Side-chain swaps in a nanobody against a Mesorhizobium transcriptional repressor

The target is a transcriptional repressor from Mesorhizobium sp.

Target sequence: MPRRNQQLVLGALARSERPMGAYELLELLRQEGLRSPLQIYRALDRLIEEGLVHRIESLSAFALCVHSECTHGRAAFAICANCGRASEVHDPALERVLRRIARRQGFRTKSATVELSGLCEACAHA

Starting nanobody, numbered sequentially rather than by an antibody scheme: DVQLVESGGGLVNPGGSLRLSCAASGRTISDHSVGWFRQAPGKEREFVVAISRNGRKKDAVSLEGRFTISRDNAKNTVYLQINSLRPEDTAVYYCASNSLPTPVNLADPELYEYWGQGTLVTVSS

Predicted starting complex, target first:
Amino acid sequence: MPRRNQQLVLGALARSERPMGAYELLELLRQEGLRSPLQIYRALDRLIEEGLVHRIESLSAFALCVHSECTHGRAAFAICANCGRASEVHDPALERVLRRIARRQGFRTKSATVELSGLCEACAHA
Amino acid sequence: DVQLVESGGGLVNPGGSLRLSCAASGRTISDHSVGWFRQAPGKEREFVVAISRNGRKKDAVSLEGRFTISRDNAKNTVYLQINSLRPEDTAVYYCASNSLPTPVNLADPELYEYWGQGTLVTVSS
């Protein structure tokens, strides 16, 4: 049962071009037998722990994560303010800068999230 | 498992104050989100106030700030301070908690894993 719920949530996120909230996921997956937001959050928590899903803080929504940097909550996303698409941003230089900043502050980073808000290429040229 | 026991309910005069306690046993709840709900006779259970696992507080706007939550991790206990009591505050008050690490809507009772049996508060008319 828990493994099935994780697979259902992961599948829903994989089919979506936009981050989805927990209650959107519940509505979508109700016919698959998920009846409680608690079931959705437990599945999401497992997927986040496994590095497969990341929470988009500015949207209170969840997105599929395909790069290894999502492990332990380190991720960067570009979010289109017009269409809502979220694209994972991967650049080793970003991680190096964040580590250097934390070191200079004497700060032990447990997680880091970078969210860019703007327009995707399609919406910028529409 | 976590067991939650509320205490401190009773009969109070309008305008008075009361402090309810929610004592946890079985496991510490220092990293749980904890909420207070209430249910008046014949009415739906409603959200009162909550404190997240990170210490952020949320209260029901309709209650006008008269309800304050606090946490004492050393005693594994959460408190509800009720001020300026009114007859409409008469209800059974429930403590609830969840262990979810992801930020959730603290006002949604369906997100709480553990519930106490409740303590009755009666405000005389």
């Amino acid at each position: 049962m828990p493994r099935r719920n994780q697979q259902l949530v992961l599948g829903a996120l994989a089919r979506s071009e936009r981050p989805m909230g927990a209650y959107e996921l519940l509505e979508l997956l109700r016919q698959e037998g998920l009846r409680s937001p608690l079931q959705i959050y437990r599945a999401l928590d497992r997927l986040i722990e496994e590095g497969l899903v990341h929470r988009i803080e500015s949207l209170s929504a969840f997105a599929l994560c395909v790069h290894s940097e999502c492990t332990h909550g380190r991720a960067a996303f570009a979010i289109c303010a017009n269409c809502g698409r979220a694209s994972e941003v991967h650049d080793p230089a970003l991680e190096r800068v964040l580590r250097r900043i934390a070191r200079r502050q004497g700060f032990r980073t447990k997680s880091a999230t970078v969210e860019l808000s703007g327009l995707c290429e399609a919406c910028a040229h529409a | 498992d976590v067991q939650l026991v509320e205490s401190g309910g009773g009969l109070v005069n309008p305008g008075g104050s009361l402090r309810l306690s929610c004592a946890a046993s079985g496991r510490t709840i220092s990293d749980h989100s904890v909420g207070w709900f209430r249910q008046a006779p014949g009415k739906e259970r409603e959200f009162v106030v909550a404190i997240s696992r990170n210490g952020r507080k949320k209260d029901a706007v309709s209650l006008e700030g008269r309800f304050t939550i606090s946490r004492d991790n050393a005693k594994n206990t959460v408190y509800l301070q009720i001020n300026s009591l009114r007859p409409e505050d008469t209800a059974v008050y429930y403590c609830a908690s969840n262990s979810l690490p992801t930020p959730v809507n603290l006002a949604d009772p369906e997100l709480y894993e553990y519930w106490g049996q409740g303590t009755l508060v009666t405000v005389s008319s």

All structures and binding outcomes here are computed predictions, and none comes from an assay.

Does S33A+T102I strengthen the nanobody's binding? No, predicted binding gets far weaker, so the starting design remains the parent. Binder T102, in the CDR3 loop, rests against target Y41 and F62 and hydrogen-bonds to target D45, while S33 in CDR1 makes no steady contact. Isoleucine cannot form that side-chain bond, but the variant has no reliable pose to show which swap is responsible.

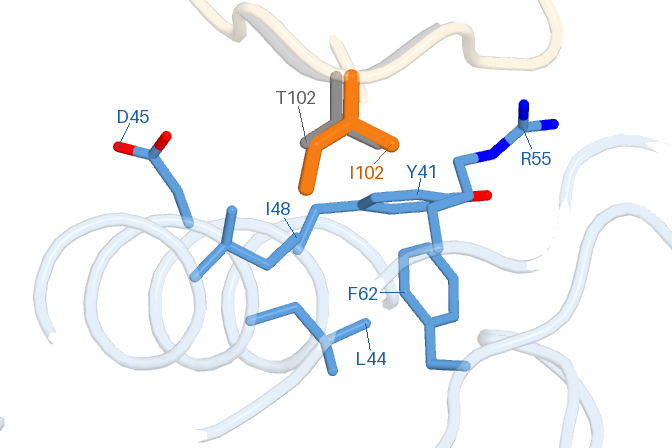
T102I, with the old side chain gray, the new one orange, and target residues including Y41, D45 and F62 blue. Only one of the repeated predictions is pictured each time, with dashes for its possible hydrogen bonds; only those that persist from model to model count as bonds in the text.

Is P101R+V104T beneficial, detrimental or neutral? It is predicted to be beneficial, and the variant becomes the parent. Where binder P101 only touched target D45, arginine makes a backbone hydrogen bond to it and a salt bridge to target E49. Binder T104 keeps valine's contact with target Y41. A positive charge facing this acidic stretch of helix plausibly helps, though neither swap is tested alone.

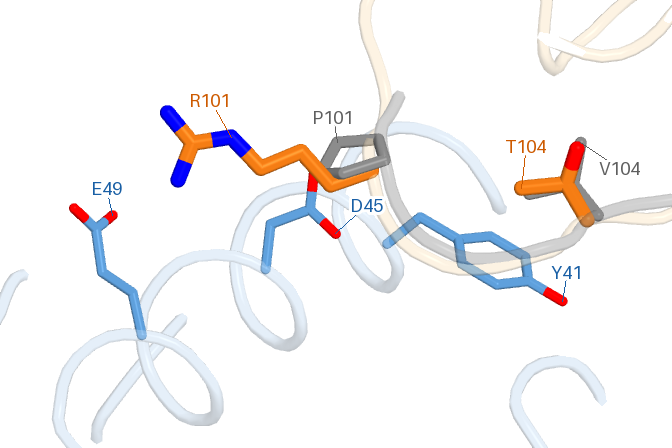
P101R+V104T beside target Y41, D45 and E49.

How does T102Y+D108L+L111Y compare with the parent? It is expected to underperform badly, and it cannot be placed confidently. Leucine cannot keep binder D108's hydrogen bond to target Y23. Binder T102 and L111 both lie against target Y41, where two added rings may be too bulky.

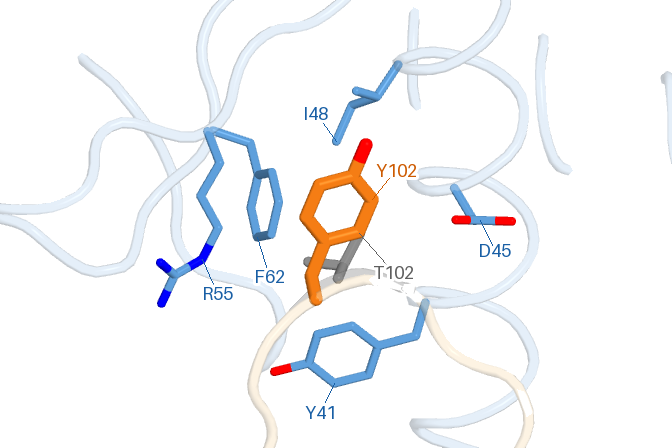
T102Y near target Y41, D45 and F62.

Is the P103L+D108N variant going to bind worse? Yes, far worse in the prediction, with no dependable pose. In the parent, binder P103 touches target R55 and binder D108 bonds to target Y23. Asparagine can still hydrogen-bond, so the cost may lie in losing aspartate's charge or proline's rigidity.

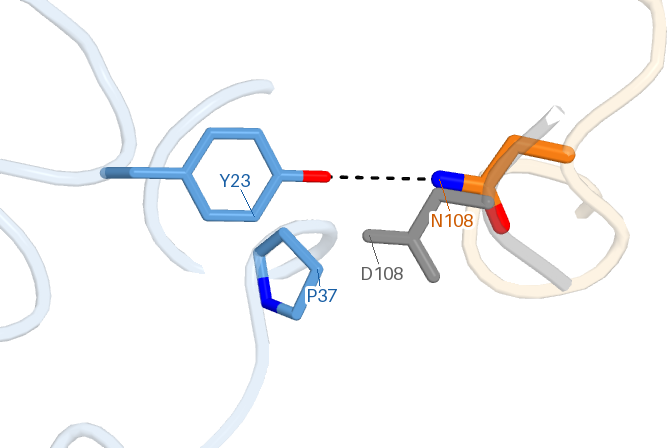
D108N beside target Y23 and P37.

Does P103R+T104V+L111V make the binder stickier? No, it is modelled as about equally sticky, and the parent stays. Binder R103 gains a salt bridge to target E57 but sits close to the positive target R55, effects that may cancel. The valines preserve the contacts with target Y41 and P37, while binder T102 loses its side-chain bond to target D45.

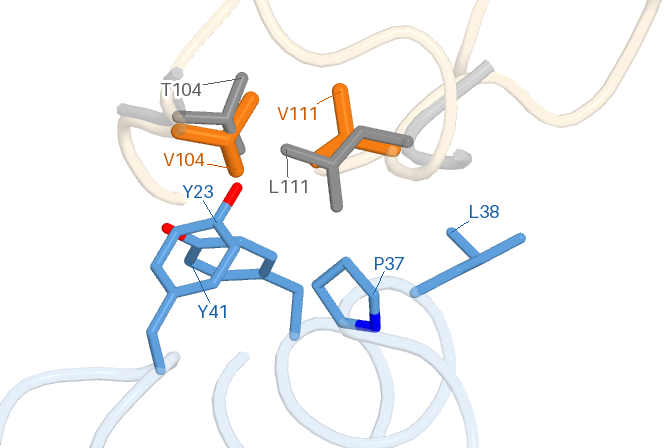
T104V+L111V near target P37, L38 and Y41.

Does L100K+T102W strengthen binding? No, computed binding gets much weaker, and no convincing complex forms. Binder L100 normally nestles among target L38, Y41 and R42, so lysine would bring a positive charge near an arginine. Tryptophan may also overfill the space that binder T102 occupies beside target F62.

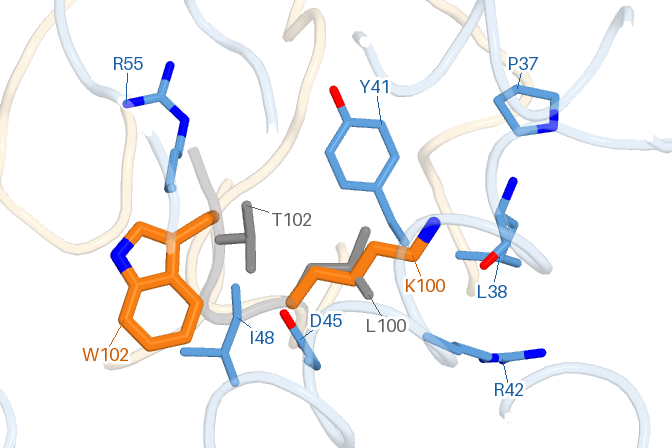
L100K+T102W laid onto the parent's pose, near target L38, Y41, R42 and D45.

Which label fits L100V+T102V+E113G: beneficial, detrimental or neutral? Strongly detrimental, by prediction. With the pose uncertain, only the old contacts offer clues. Glycine removes binder E113's salt bridge to target R42 and its packing against target L38. The valines shorten binder residue 100 and remove the hydroxyl at 102.

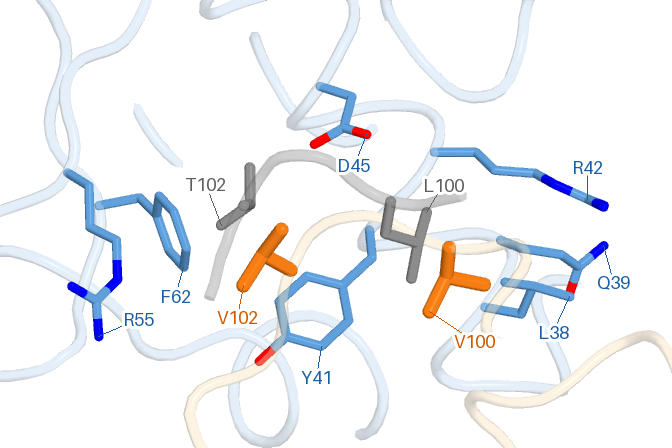
L100V+T102V laid onto the parent's pose, near target L38, Y41, D45 and F62.

How does L100W+E110K fare against the parent? It is predicted to fall far short, without a trustworthy pose. Tryptophan may not fit where binder L100 meets the target helix. Lysine reverses the charge of binder E110, whose contact with target P37 gives no clear reason for the loss.

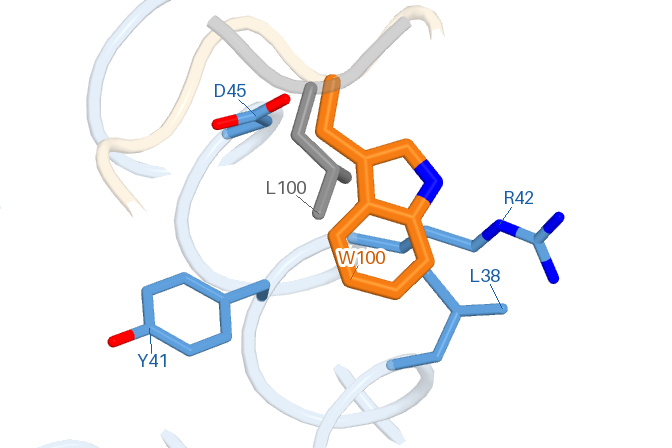
L100W laid onto the parent's pose, against target L38, Y41, R42 and D45.

Will N105I+L111R bind the target worse? Yes, it is expected to bind much worse, and its placement is unclear. Binder N105 only grazes target Y23 and Y41, whereas binder L111 sits against target P37 and Y41. That largely nonpolar patch probably suits a charged arginine poorly, although the isoleucine could also contribute.

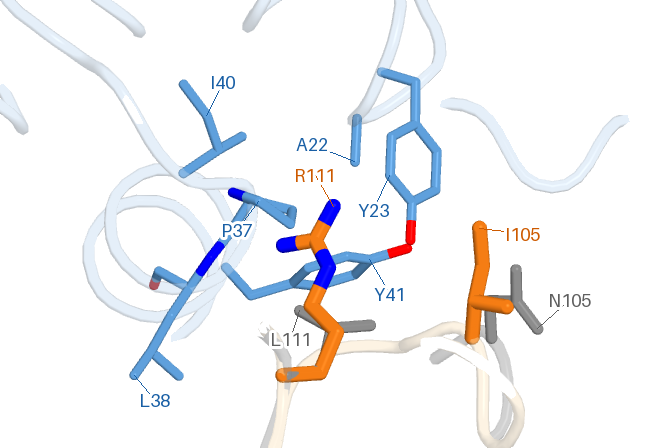
N105I+L111R laid onto the parent's pose, near target Y23, P37 and Y41.

Does L100Y+T102D make the nanobody stickier? No, it is computed to be far less sticky, with no well-defined binding mode. Aspartate puts a negative charge where binder T102 bonded to the acidic target D45, which suggests repulsion. Tyrosine may also crowd binder L100's site beside target Y41.

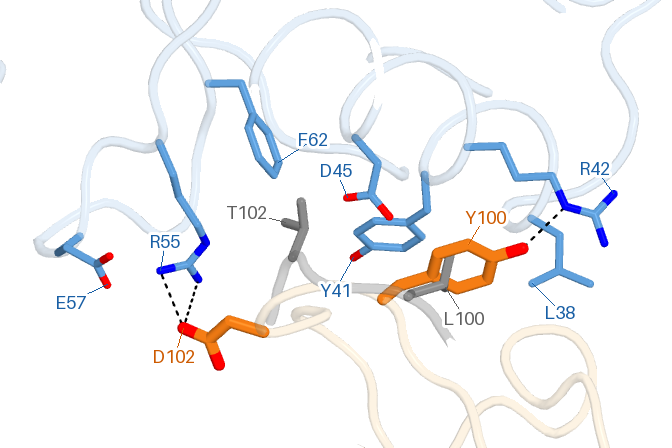
L100Y+T102D near target Y41, R42, D45 and F62.

Does L100W+R101W+P103Y tighten binding? No, predicted binding weakens sharply. The step gives up binder R101's salt bridge to target E49 and brings large rings to the positions facing target L38, D45 and R55. Lost attraction and crowding are both plausible, but no reliable structure separates them.

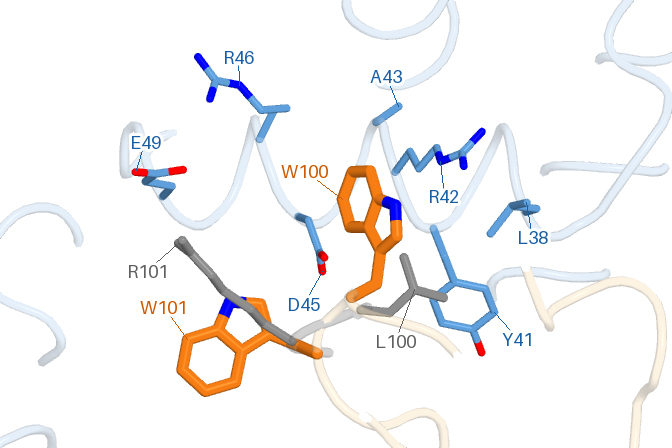
L100W+R101W laid onto the parent's pose, near target L38, R42, D45 and E49.

Is T102I+L111V beneficial, detrimental or neutral? Beneficial in the prediction, and both swaps carry forward. Binder I102 trades threonine's side-chain hydrogen bond for packing against target L44 and D45, while keeping target Y41, F62 and the backbone bond to D45. Binder V111 holds leucine's contacts, and binder R101 adds a salt bridge to target D45. Broader packing may explain the gain. T102I was also part of the unfavorable first step, so its companions seem to matter.

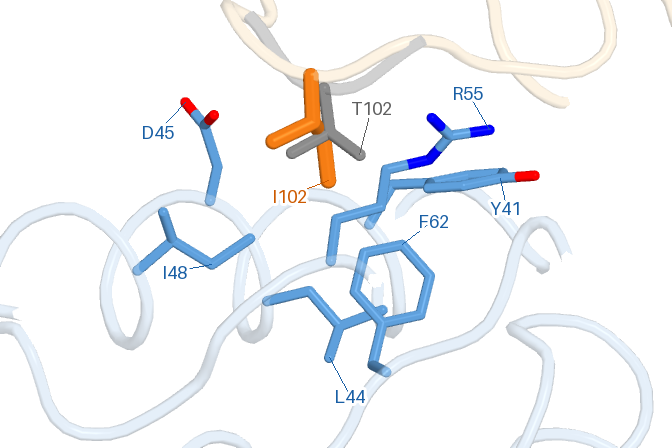
T102I among target Y41, L44, D45, I48 and F62.

How does L100V+V111P compare with this parent? It is predicted to underperform by a wide margin. Binder L100 reaches target Y41, R42 and D45, but the shorter valine reaches only Y41, a likely cost. Binder P111 still touches target P37 and Y41, so any harm from proline is not evident in the contacts.

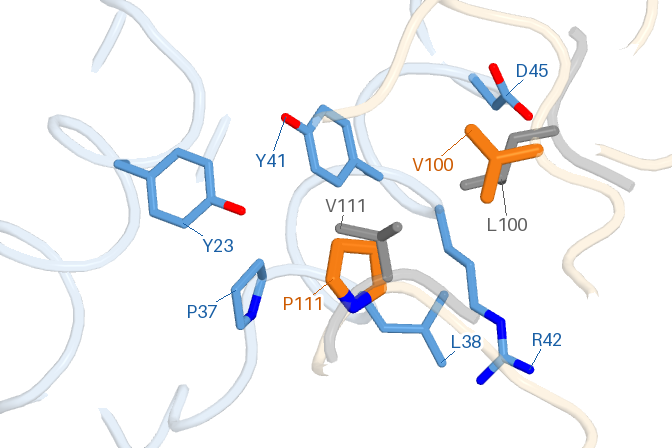
L100V+V111P near target P37, Y41, R42 and D45.

Is R101V+V111P+E113L going to bind worse? Yes, modelled binding is far worse, and the pose is unresolved. The swaps remove binder R101's salt bridges to target D45 and E49, and binder E113's to target R42. Losing those charge pairs probably hurts, and proline may also strain the loop.

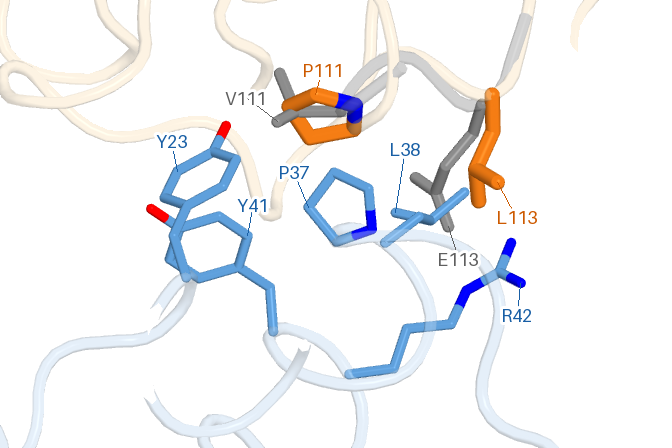
V111P+E113L laid onto the parent's pose, near target P37, L38, Y41 and R42.

Does I102T+N105D make the binder stickier? No, it is predicted to be about equally sticky, so the parent is kept. Binder T102 regains its side-chain bond to target D45 but loses target L44, and binder R101 loses its salt bridge to D45. Binder D105 only brushes target Y23, where asparagine packed. These gains and losses may roughly balance.

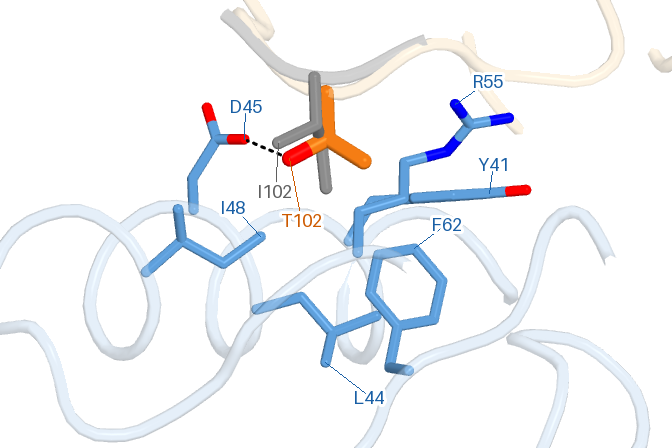
I102T beside target Y41, L44, D45 and F62.

Does P103E+T104P+E110R strengthen binding? Yes, predicted binding gets stronger, and this variant becomes the parent. Binder E103 replaces simple packing against target R55 with a backbone hydrogen bond, and its charge may suit that neighbor. Binder P104 and R110 keep the contacts with target Y41 and P37 respectively, and binder L100 regains target L38. Proline might steady the loop, but no single swap can take the credit.

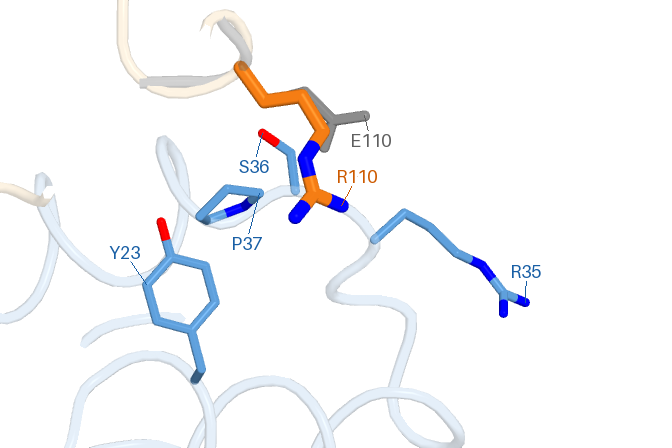
E110R near target Y23, R35, S36 and P37.

Is P104Y+R110S beneficial, detrimental or neutral? It is computed to be heavily detrimental. Binder Y104 touches target F62 as well as Y41, but binder I102 loses both, suggesting that the ring displaces a useful neighbor. Binder S110 still meets target P37.

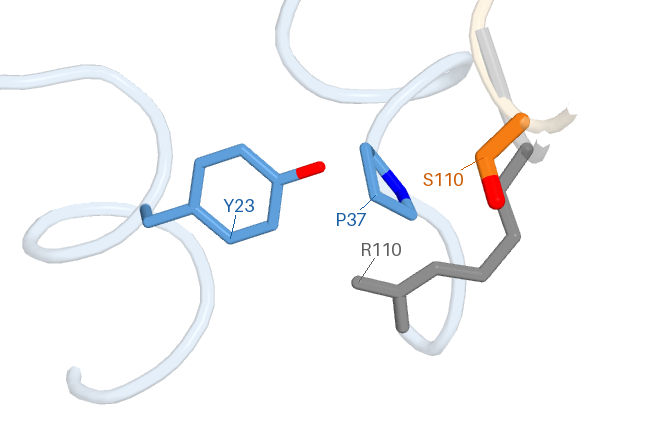
R110S beside target Y23 and P37.

The best design carries P101R+T102I+P103E+V104P+E110R+L111V relative to the start. It is predicted to bind far better than the starting nanobody, with moderate confidence in the modelled interface.

Final sequence: DVQLVESGGGLVNPGGSLRLSCAASGRTISDHSVGWFRQAPGKEREFVVAISRNGRKKDAVSLEGRFTISRDNAKNTVYLQINSLRPEDTAVYYCASNSLRIEPNLADPRVYEYWGQGTLVTVSS

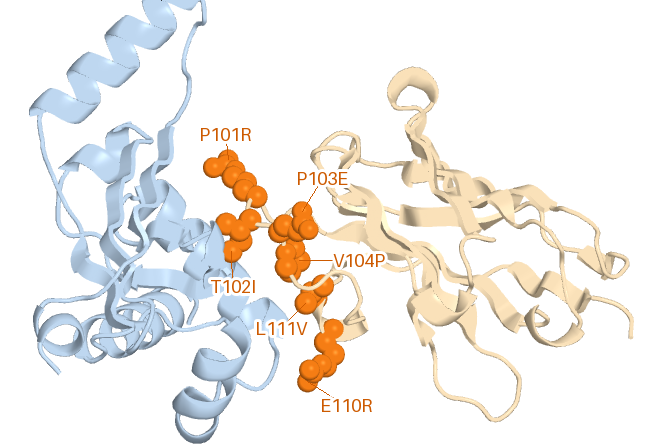
The whole final complex, with the target pale blue, the binder pale orange and the side chains that differ from the start as orange spheres.

What does this target want from a binder? The predictions favor a CDR3 that gathers modest, mostly nonpolar side chains around target Y41. On the binder, that means leucine at 100, leucine or valine at 111, and a compact proline, threonine or valine at 104. Position 102 accepts threonine or isoleucine, with isoleucine reaching target L44, I48 and F62 in the final model.

Around that core, the predictions favor matched polar partners: binder R101 with target D45 and E49, binder E113 with target R42, binder D108 with target Y23, and binder E103 with target R55. Binder positions 103 and 110 each tolerate either charge in some combination, and 105 takes asparagine or aspartate.

The predictions disfavor binders that bring aromatic rings into positions 100 to 104, put aspartate at 102, put tyrosine, arginine or proline at 111, or give up L100, R101, D108 or E113. Every step combines swaps, so these cautions are inferred from combinations.